Interviewer: The target is a helix-turn-helix transcriptional regulator from Streptomyces.

Target sequence: MATTLRFCADVLTKKAESVGDLTHHAIAQRAGVRESTISRLIAGRTVPTVATLFAVADAYGIDIDDLVTGRISRPAATALSPHHHGEKVPA

Starting minibinder sequence: DEQLDFMITIAEDYYEYLKELKEKASHKIKKRVDKALDRAEDLYDALIKLKEAGEEISEKTLEKQVDSFLEILHEVKDILKAMAADN

Structure prediction before any mutation:
């Protein structure tokens, strides 16, 4: 029930992968930030600045809420316990 | 605890980020930025008190600060949209 705020690196990396950005370097280039900033952020070692949050969100068209809340796309009625089996990512 | 540190760090950064936006914003948008700055300061102060209070914090009080954090984030997003439309 409670929303827990954190940087949701999975949301960023999944979106980056979907457009072919497979390295921290590529992510940094698209977002216009230093590679070390991206590496530490994804590793969970730092808290992002507001500028970095919006730069990343804008570069990939990510809803800013998804970057800080995580599972914003979950159905309101709460799908089955862990998550919908049919929500698999195309591979 | 980690959530509090996350919010405190970003709440402090709201101030610097919003000041930069204010310098670029039209007079109408500057007023929105000032309101967001006031809210960011209130959030920061509340979060510091929560961190210092420890286990005396009700879940309801923490949820209020999370809501405030997200509202400010959304207002920054809307300010950015308004500034883009201004150009």
């Amino acid at each position: 029930m409670a929303t827990t705020l954190r940087f949701c690196a999975d949301v960023l990396t999944k979106k980056a992968e979907s457009v072919g950005d497979l390295t921290h370097h590529a992510i940094a280039q698209r977002a216009g930030v230093r590679e070390s900033t991206i590496s530490r952020l994804i590793a969970g070692r730092t808290v992002p600045t507001v500028a970095t949050l919006f730069a990343v969100a804008d570069a990939y068209g990510i809803d800013i809420d998804d970057l800080v809340t995580g599972r914003i796309s979950r159905p309101a009625a709460t799908a089955l316990s862990p998550h919908h089996h049919g929500e698999k990512v195309p591979a | 605890d980690e959530q509090l540190d996350f919010m405190i760090t970003i709440a402090e950064d709201y101030y610097e980020y919003l000041k930069e936006l204010k310098e670029k914003a039209s007079h109408k948008i500057k007023k929105r930025v000032d309101k967001a700055l006031d809210r960011a300061e209130d959030l920061y102060d509340a979060l510091i008190k929560l961190k210092e209070a420890g286990e005396e914090i009700s879940e309801k009080t923490l949820e209020k600060q999370v809501d405030s954090f997200l509202e400010i984030l959304h207002e920054v997003k809307d300010i950015l949209k308004a500034m883009a439309a201004d150009n």

Designer: The structures and binding effects discussed here are all inferred by computation, and none is measured.

Interviewer: What does Q3Y do?

Designer: It is predicted to weaken binding. Gln3, in the binder's first helix, lies against the target's loop residues Thr4 and Leu5 and hydrogen-bonds to the Leu5 backbone. Tyrosine keeps only the contact with Leu5. New contacts from the binder's third helix to the target's Val68 and Asp65 apparently don't make up for that.

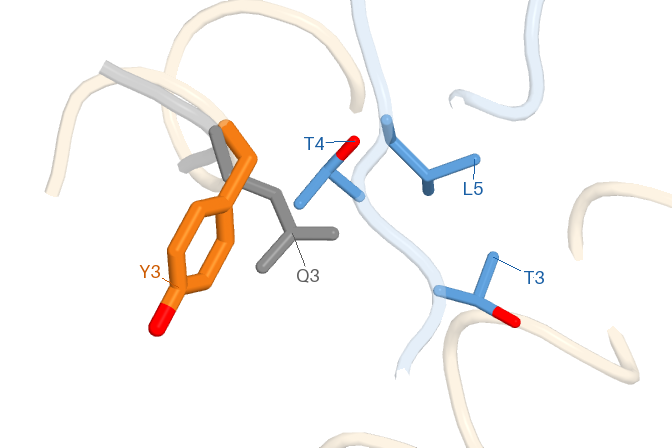
Q3Y beside the target's Thr3, Thr4 and Leu5, with the old side chain gray, the new one orange and target residues blue. Here and below, any dashes link polar atoms that lie close in one sampled model; the text goes by what most predictions agree on, which may be fewer bonds.

Interviewer: And Q3W?

Designer: The predicted effect is negative here too. Tryptophan only grazes the target's Leu5, and the hydrogen bond and Thr4 contact disappear. A bulky ring seems a poor substitute for a flexible polar side chain beside this backbone.

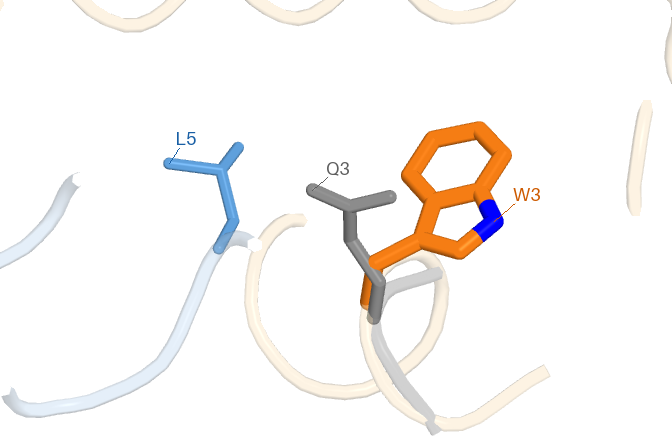
Q3W near the target's Leu5, with the old binder overlaid on the new pose.

Interviewer: How does Y17A+K77N fare?

Designer: The modelled interface deteriorates sharply. The binder's Tyr17, in the first helix, covers the target's Val50 and Ala51, whereas alanine reaches only Val50. In the third helix, Asn77 still meets the target's Phe54, as lysine does. Uncovering a nonpolar patch is a plausible cost, but the shorter, uncharged residue at 77 could matter too.

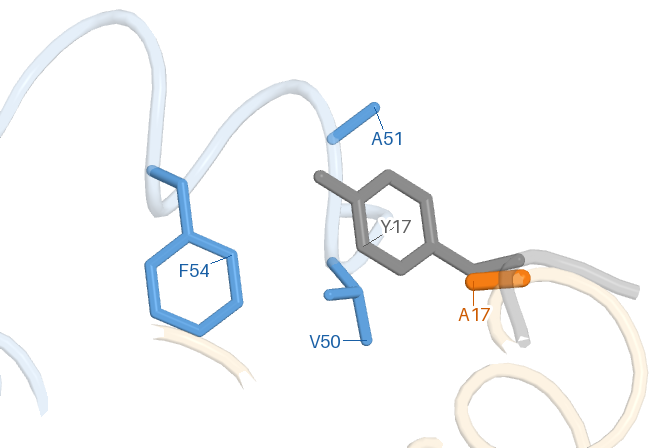
Y17A with the target's Val50, Ala51 and Phe54.

Interviewer: What about Q3L+V66I?

Designer: That mutant is a poorer predicted binder. Leucine at binder position 3 touches the target's Leu5 but cannot form a side-chain hydrogen bond, and it loses Thr4. Ile66, in the third helix, meets the target's Thr3 and Leu5 just as valine does. The binder's Phe6 also slips off the target's Val68. The pattern points to position 3, though the edits aren't separated.

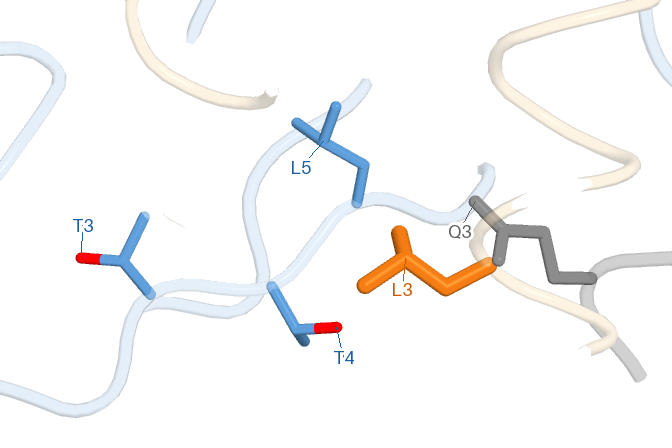
Q3L beside the target's Thr3, Thr4 and Leu5.

Interviewer: What happens with F6Q+V66L+K77Q?

Designer: It is predicted to impair binding. The binder's Phe6 nestles among the target's Leu5, Arg6, Phe7, Val47, Pro48 and Val68, a largely nonpolar site where glutamine finds no lasting contact. The binder shifts, and its Gln3 and Met7 leave the target's Leu5. Leu66 adds the target's Thr4 and Gly70, and Gln77 hydrogen-bonds to the target's Ile64 backbone, but losing the ring probably outweighs these gains.

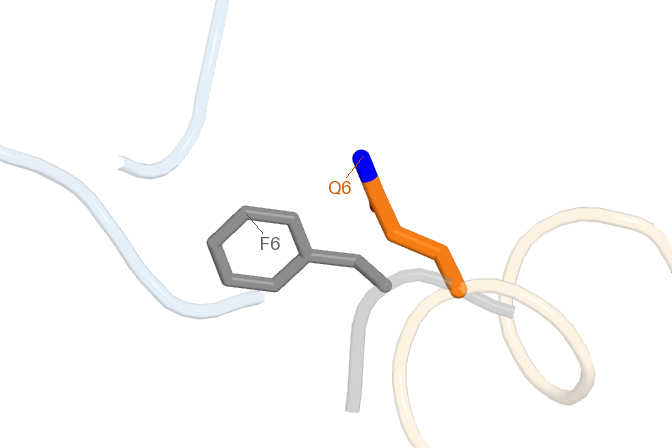
F6Q with the old binder overlaid on the new pose and no target residue near enough to draw.

Interviewer: And V66K+D67R+K77R?

Designer: This combination is predicted to strengthen binding. Lys66 keeps valine's contact with the target's Leu5 and hydrogen-bonds to the backbone of its Thr3. Arg77 stays against the target's Phe54 and adds a salt bridge to its Asp63. Long basic side chains can cover nonpolar surface with their stems while their tips find polar partners. Binder position 67 stays clear of the target, while the binder's Leu73 picks up the target's Val68. No single edit can take the credit, and all three enter the running best.

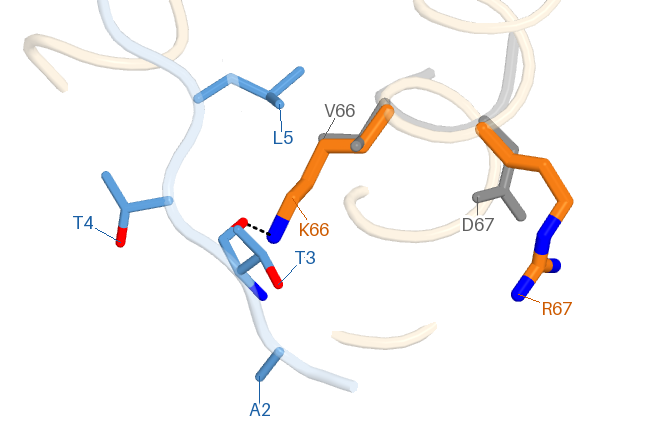
V66K+D67R near the target's Ala2, Thr3, Thr4 and Leu5.

Interviewer: What comes of E59R+F69A+L80F?

Designer: The predicted effect is strongly negative. All three sit in the binder's third helix. Phe69 rests on the target's Leu5, which alanine hardly reaches. Phenylalanine at 80 loses leucine's contact with the target's Phe54, and arginine at 59 loses a faint one with its Ala2. Elsewhere the binder's Tyr17 gains the target's Phe54, while its Phe6 loses the target's Phe7. Thinner coverage of Leu5 and Phe54 is the likely cost.

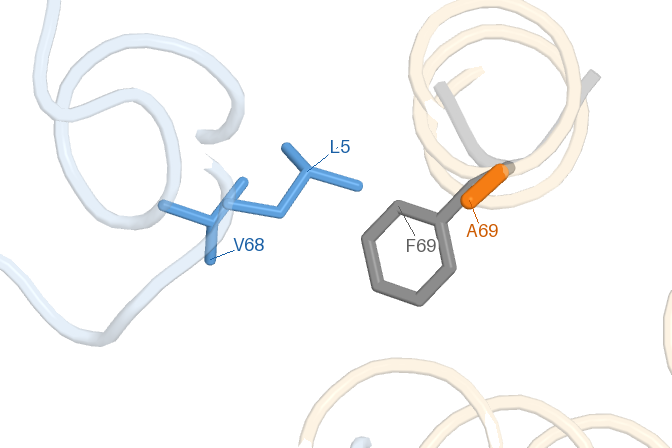
F69A with the target's Leu5 and Val68.

Interviewer: How about Q3F?

Designer: It is a poorer predicted binder than the running best. Phenylalanine touches the target's Leu5 but gives up glutamine's backbone hydrogen bond and the Thr4 contact, although the binder's Lys66 settles against the target's Thr3. Every replacement here so far loses that bond, which suggests it matters more than bulk.

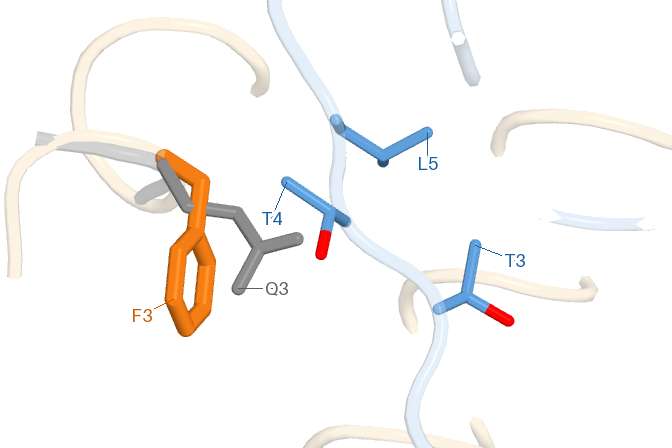
Q3F beside the target's Thr3, Thr4 and Leu5.

Interviewer: What does L80R do?

Designer: The modelled interface improves. Leucine at this position only contacts the target's Phe54. Arginine keeps that contact and extends to a salt bridge with the target's Asp58, one turn along the same helix. Its long stem and charged tip appear to suit an aromatic ring with an acid next door. The running best now includes Arg80.

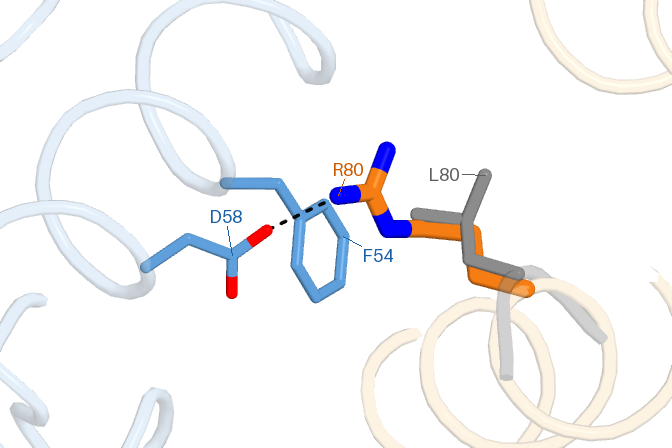
L80R with the target's Phe54 and Asp58.

Interviewer: And D1I+S68N?

Designer: That pair is predicted to weaken binding greatly. Neither position, one at the binder's flexible start and one in its third helix, holds a contact with the target before or after. The binder's Gln3 stops nestling against the target's Leu5, but the contacts don't explain so large a drop.

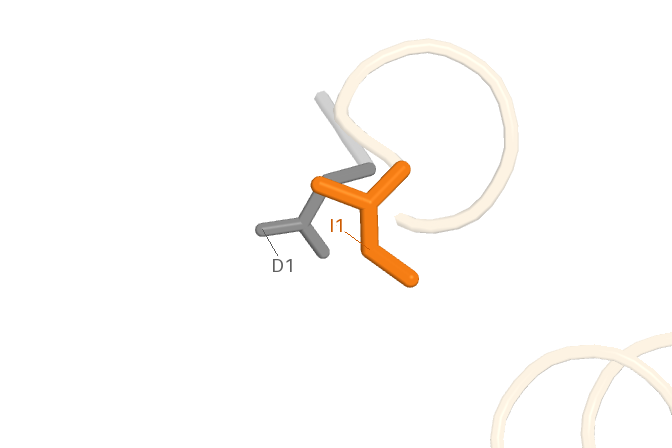
D1I, with no target residue near enough to draw.

Interviewer: How does Q3E+T9I turn out?

Designer: It is predicted to improve binding, and both edits join the running best. Glutamate, nearly the same shape as glutamine, keeps the contacts with the target's Thr4 and Leu5 and the hydrogen bond to the Leu5 backbone. Its charged group should be a good acceptor for a backbone NH. In the same helix, Ile9 meets the target's Val47 as threonine does, but with a wholly nonpolar side chain. Either could supply the gain, since the partners are unchanged.

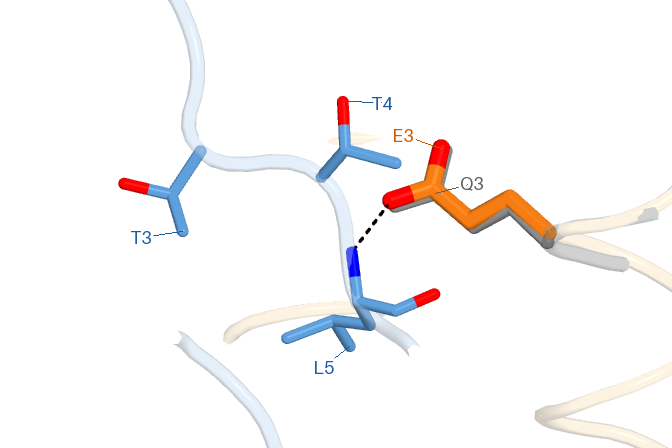
Q3E beside the target's Thr3, Thr4 and Leu5.

Interviewer: What about F6Y+D13Q+Y14F?

Designer: This mutant is a much poorer predicted binder. Tyr6 gains a hydrogen bond to the target's Phe7 backbone but loses phenylalanine's nonpolar contacts with Phe7 and Val68. The binder's Asp13 touches the target's Thr49 and Val50 and hydrogen-bonds to the Val50 backbone at the start of a helix, a place that often suits aspartate. Glutamine keeps only Thr49. Phe14 meets Val50 as tyrosine does, and the binder's Glu3 loses its snug fit against the target's Leu5. I suspect positions 6 and 13, but can't divide the blame.

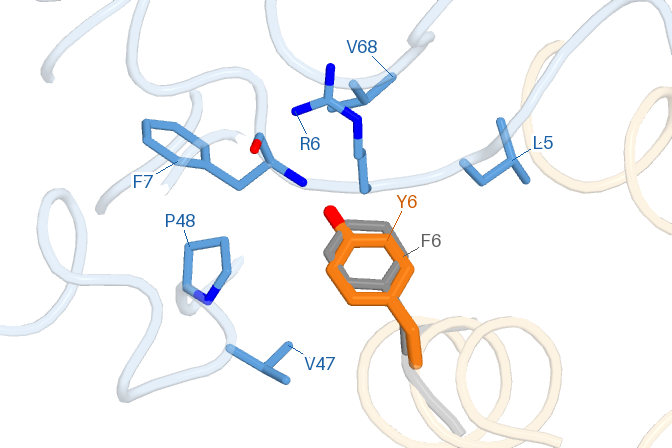
F6Y among the target's Leu5, Arg6, Phe7, Val47, Pro48 and Val68.

Interviewer: And K81R?

Designer: Predicted binding is essentially unchanged. Neither side chain at this spot in the binder's third helix engages the target consistently, and the charge is the same. The running best keeps lysine.

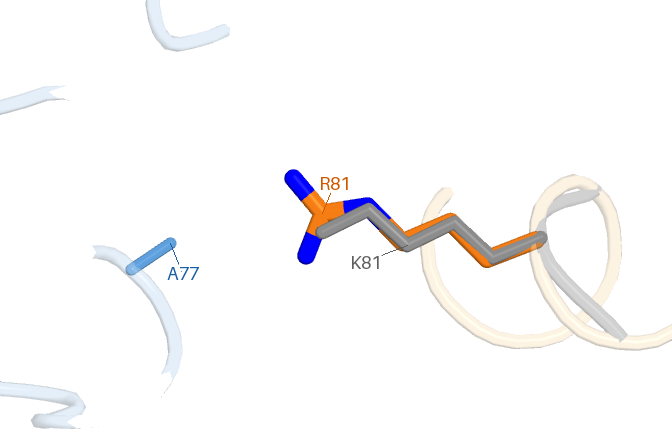
K81R near the target's Ala77, with the old binder overlaid on the new pose.

Interviewer: What is the effect of H74L?

Designer: The predicted effect is positive. The binder's His74 touches and hydrogen-bonds to the target's Asp65. Leucine keeps the contact without the bond, and the binder's Arg77 now also lies against the target's Ile64. Perhaps that bond is worth little in competition with water, while leucine favors the helix and a closer fit. Leu74 goes into the running best.

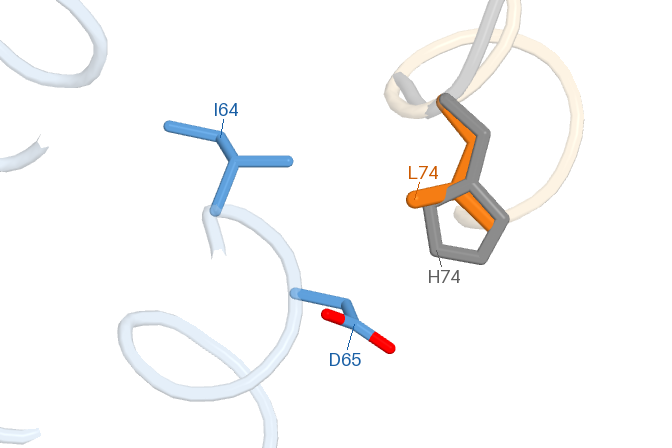
H74L with the target's Ile64 and Asp65.

Interviewer: How does Y17F compare?

Designer: The modelled interface is about as good as before. Phenylalanine covers the target's Val50 and Ala51 just as tyrosine does, so the hydroxyl seems to contribute little. Tyr17 stays in the running best.

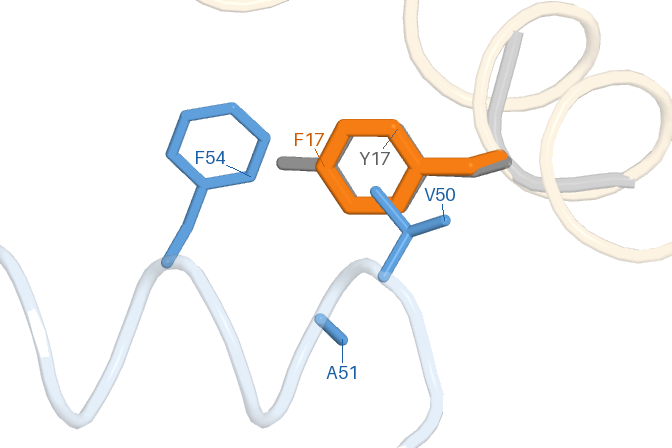
Y17F with the target's Val50, Ala51 and Phe54.

Interviewer: What happens with K66I+L73E?

Designer: It is predicted to impair binding severely. The mutant has no reliable placement on the target, so I can't describe new contacts. Isoleucine cannot make the side-chain hydrogen bond from the binder's Lys66 to the target's Thr3, and glutamate puts a charge where the binder's Leu73 meets the target's Phe54 and Ile64. Burying that charge may be the greater problem, but neither edit is tried alone.

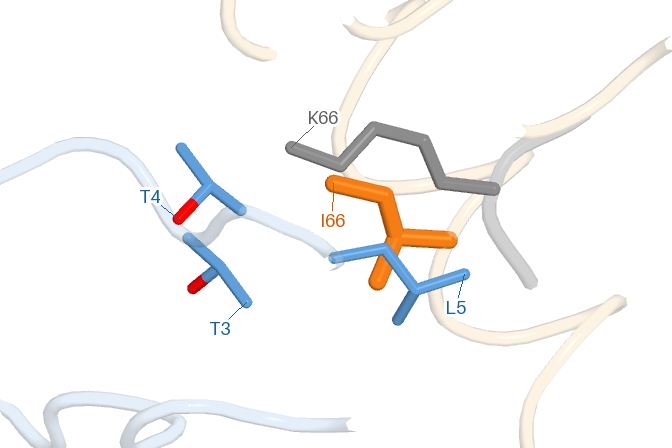
K66I beside the target's Thr3, Thr4 and Leu5.

Interviewer: And K66P?

Designer: The modelled interface deteriorates greatly. Proline touches the target's Thr4 and Leu5 but loses lysine's hydrogen bond to Thr3, and it probably distorts the binder's third helix. The binder shifts, pulling its Glu3 and Phe6 off Leu5 and breaking the Glu3 hydrogen bond. Its Leu73 gains the target's Val50 and Leu53, and its Arg77 regains the Asp63 salt bridge, apparently without compensating.

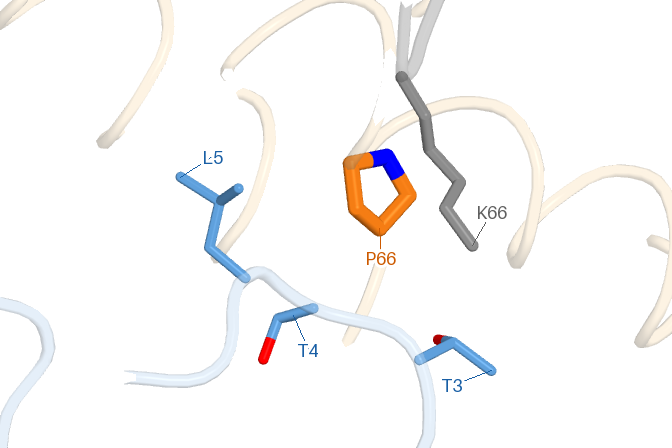
K66P beside the target's Thr3, Thr4 and Leu5.

Interviewer: Which design is best overall?

Designer: The one carrying Q3E+T9I+V66K+D67R+H74L+K77R+L80R. It is a far better predicted binder than the starting design, with a confidently modelled interface.

Final sequence: DEELDFMIIIAEDYYEYLKELKEKASHKIKKRVDKALDRAEDLYDALIKLKEAGEEISEKTLEKQKRSFLEILLEVRDIRKAMAADN

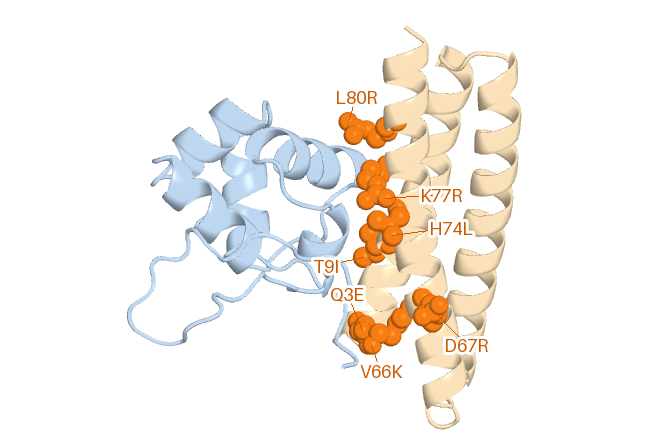
The final complex, with the target pale blue, the binder pale orange and the side chains that differ from the start as orange spheres.

Interviewer: What does this target want from a binder?

Designer: The predictions favor nonpolar coverage bordered by well-placed polar groups. Around the target's Leu5, that means the binder's Phe6, Met7, Phe69 and Leu70, with glutamate or glutamine at 3 and lysine at 66 bonding to the target's backbone. Along the target's Val47 to Ala51, it means the binder's Ile9 and Ile10, aromatic rings at 14 and 17, and Asp13 for another backbone bond. At the target's Phe54, it means the binder's Leu73, Val76, Arg77 and Arg80, the last reaching the target's Asp58, with the binder's Leu74 nearby against the target's Asp65.

The clearest single-edit support is for Arg80 and Leu74, and against aromatic rings at 3 or proline at 66. Combined edits also argue, less directly, against replacing Phe6 or Asp13, shrinking 17 or 69, and putting a charge at 73.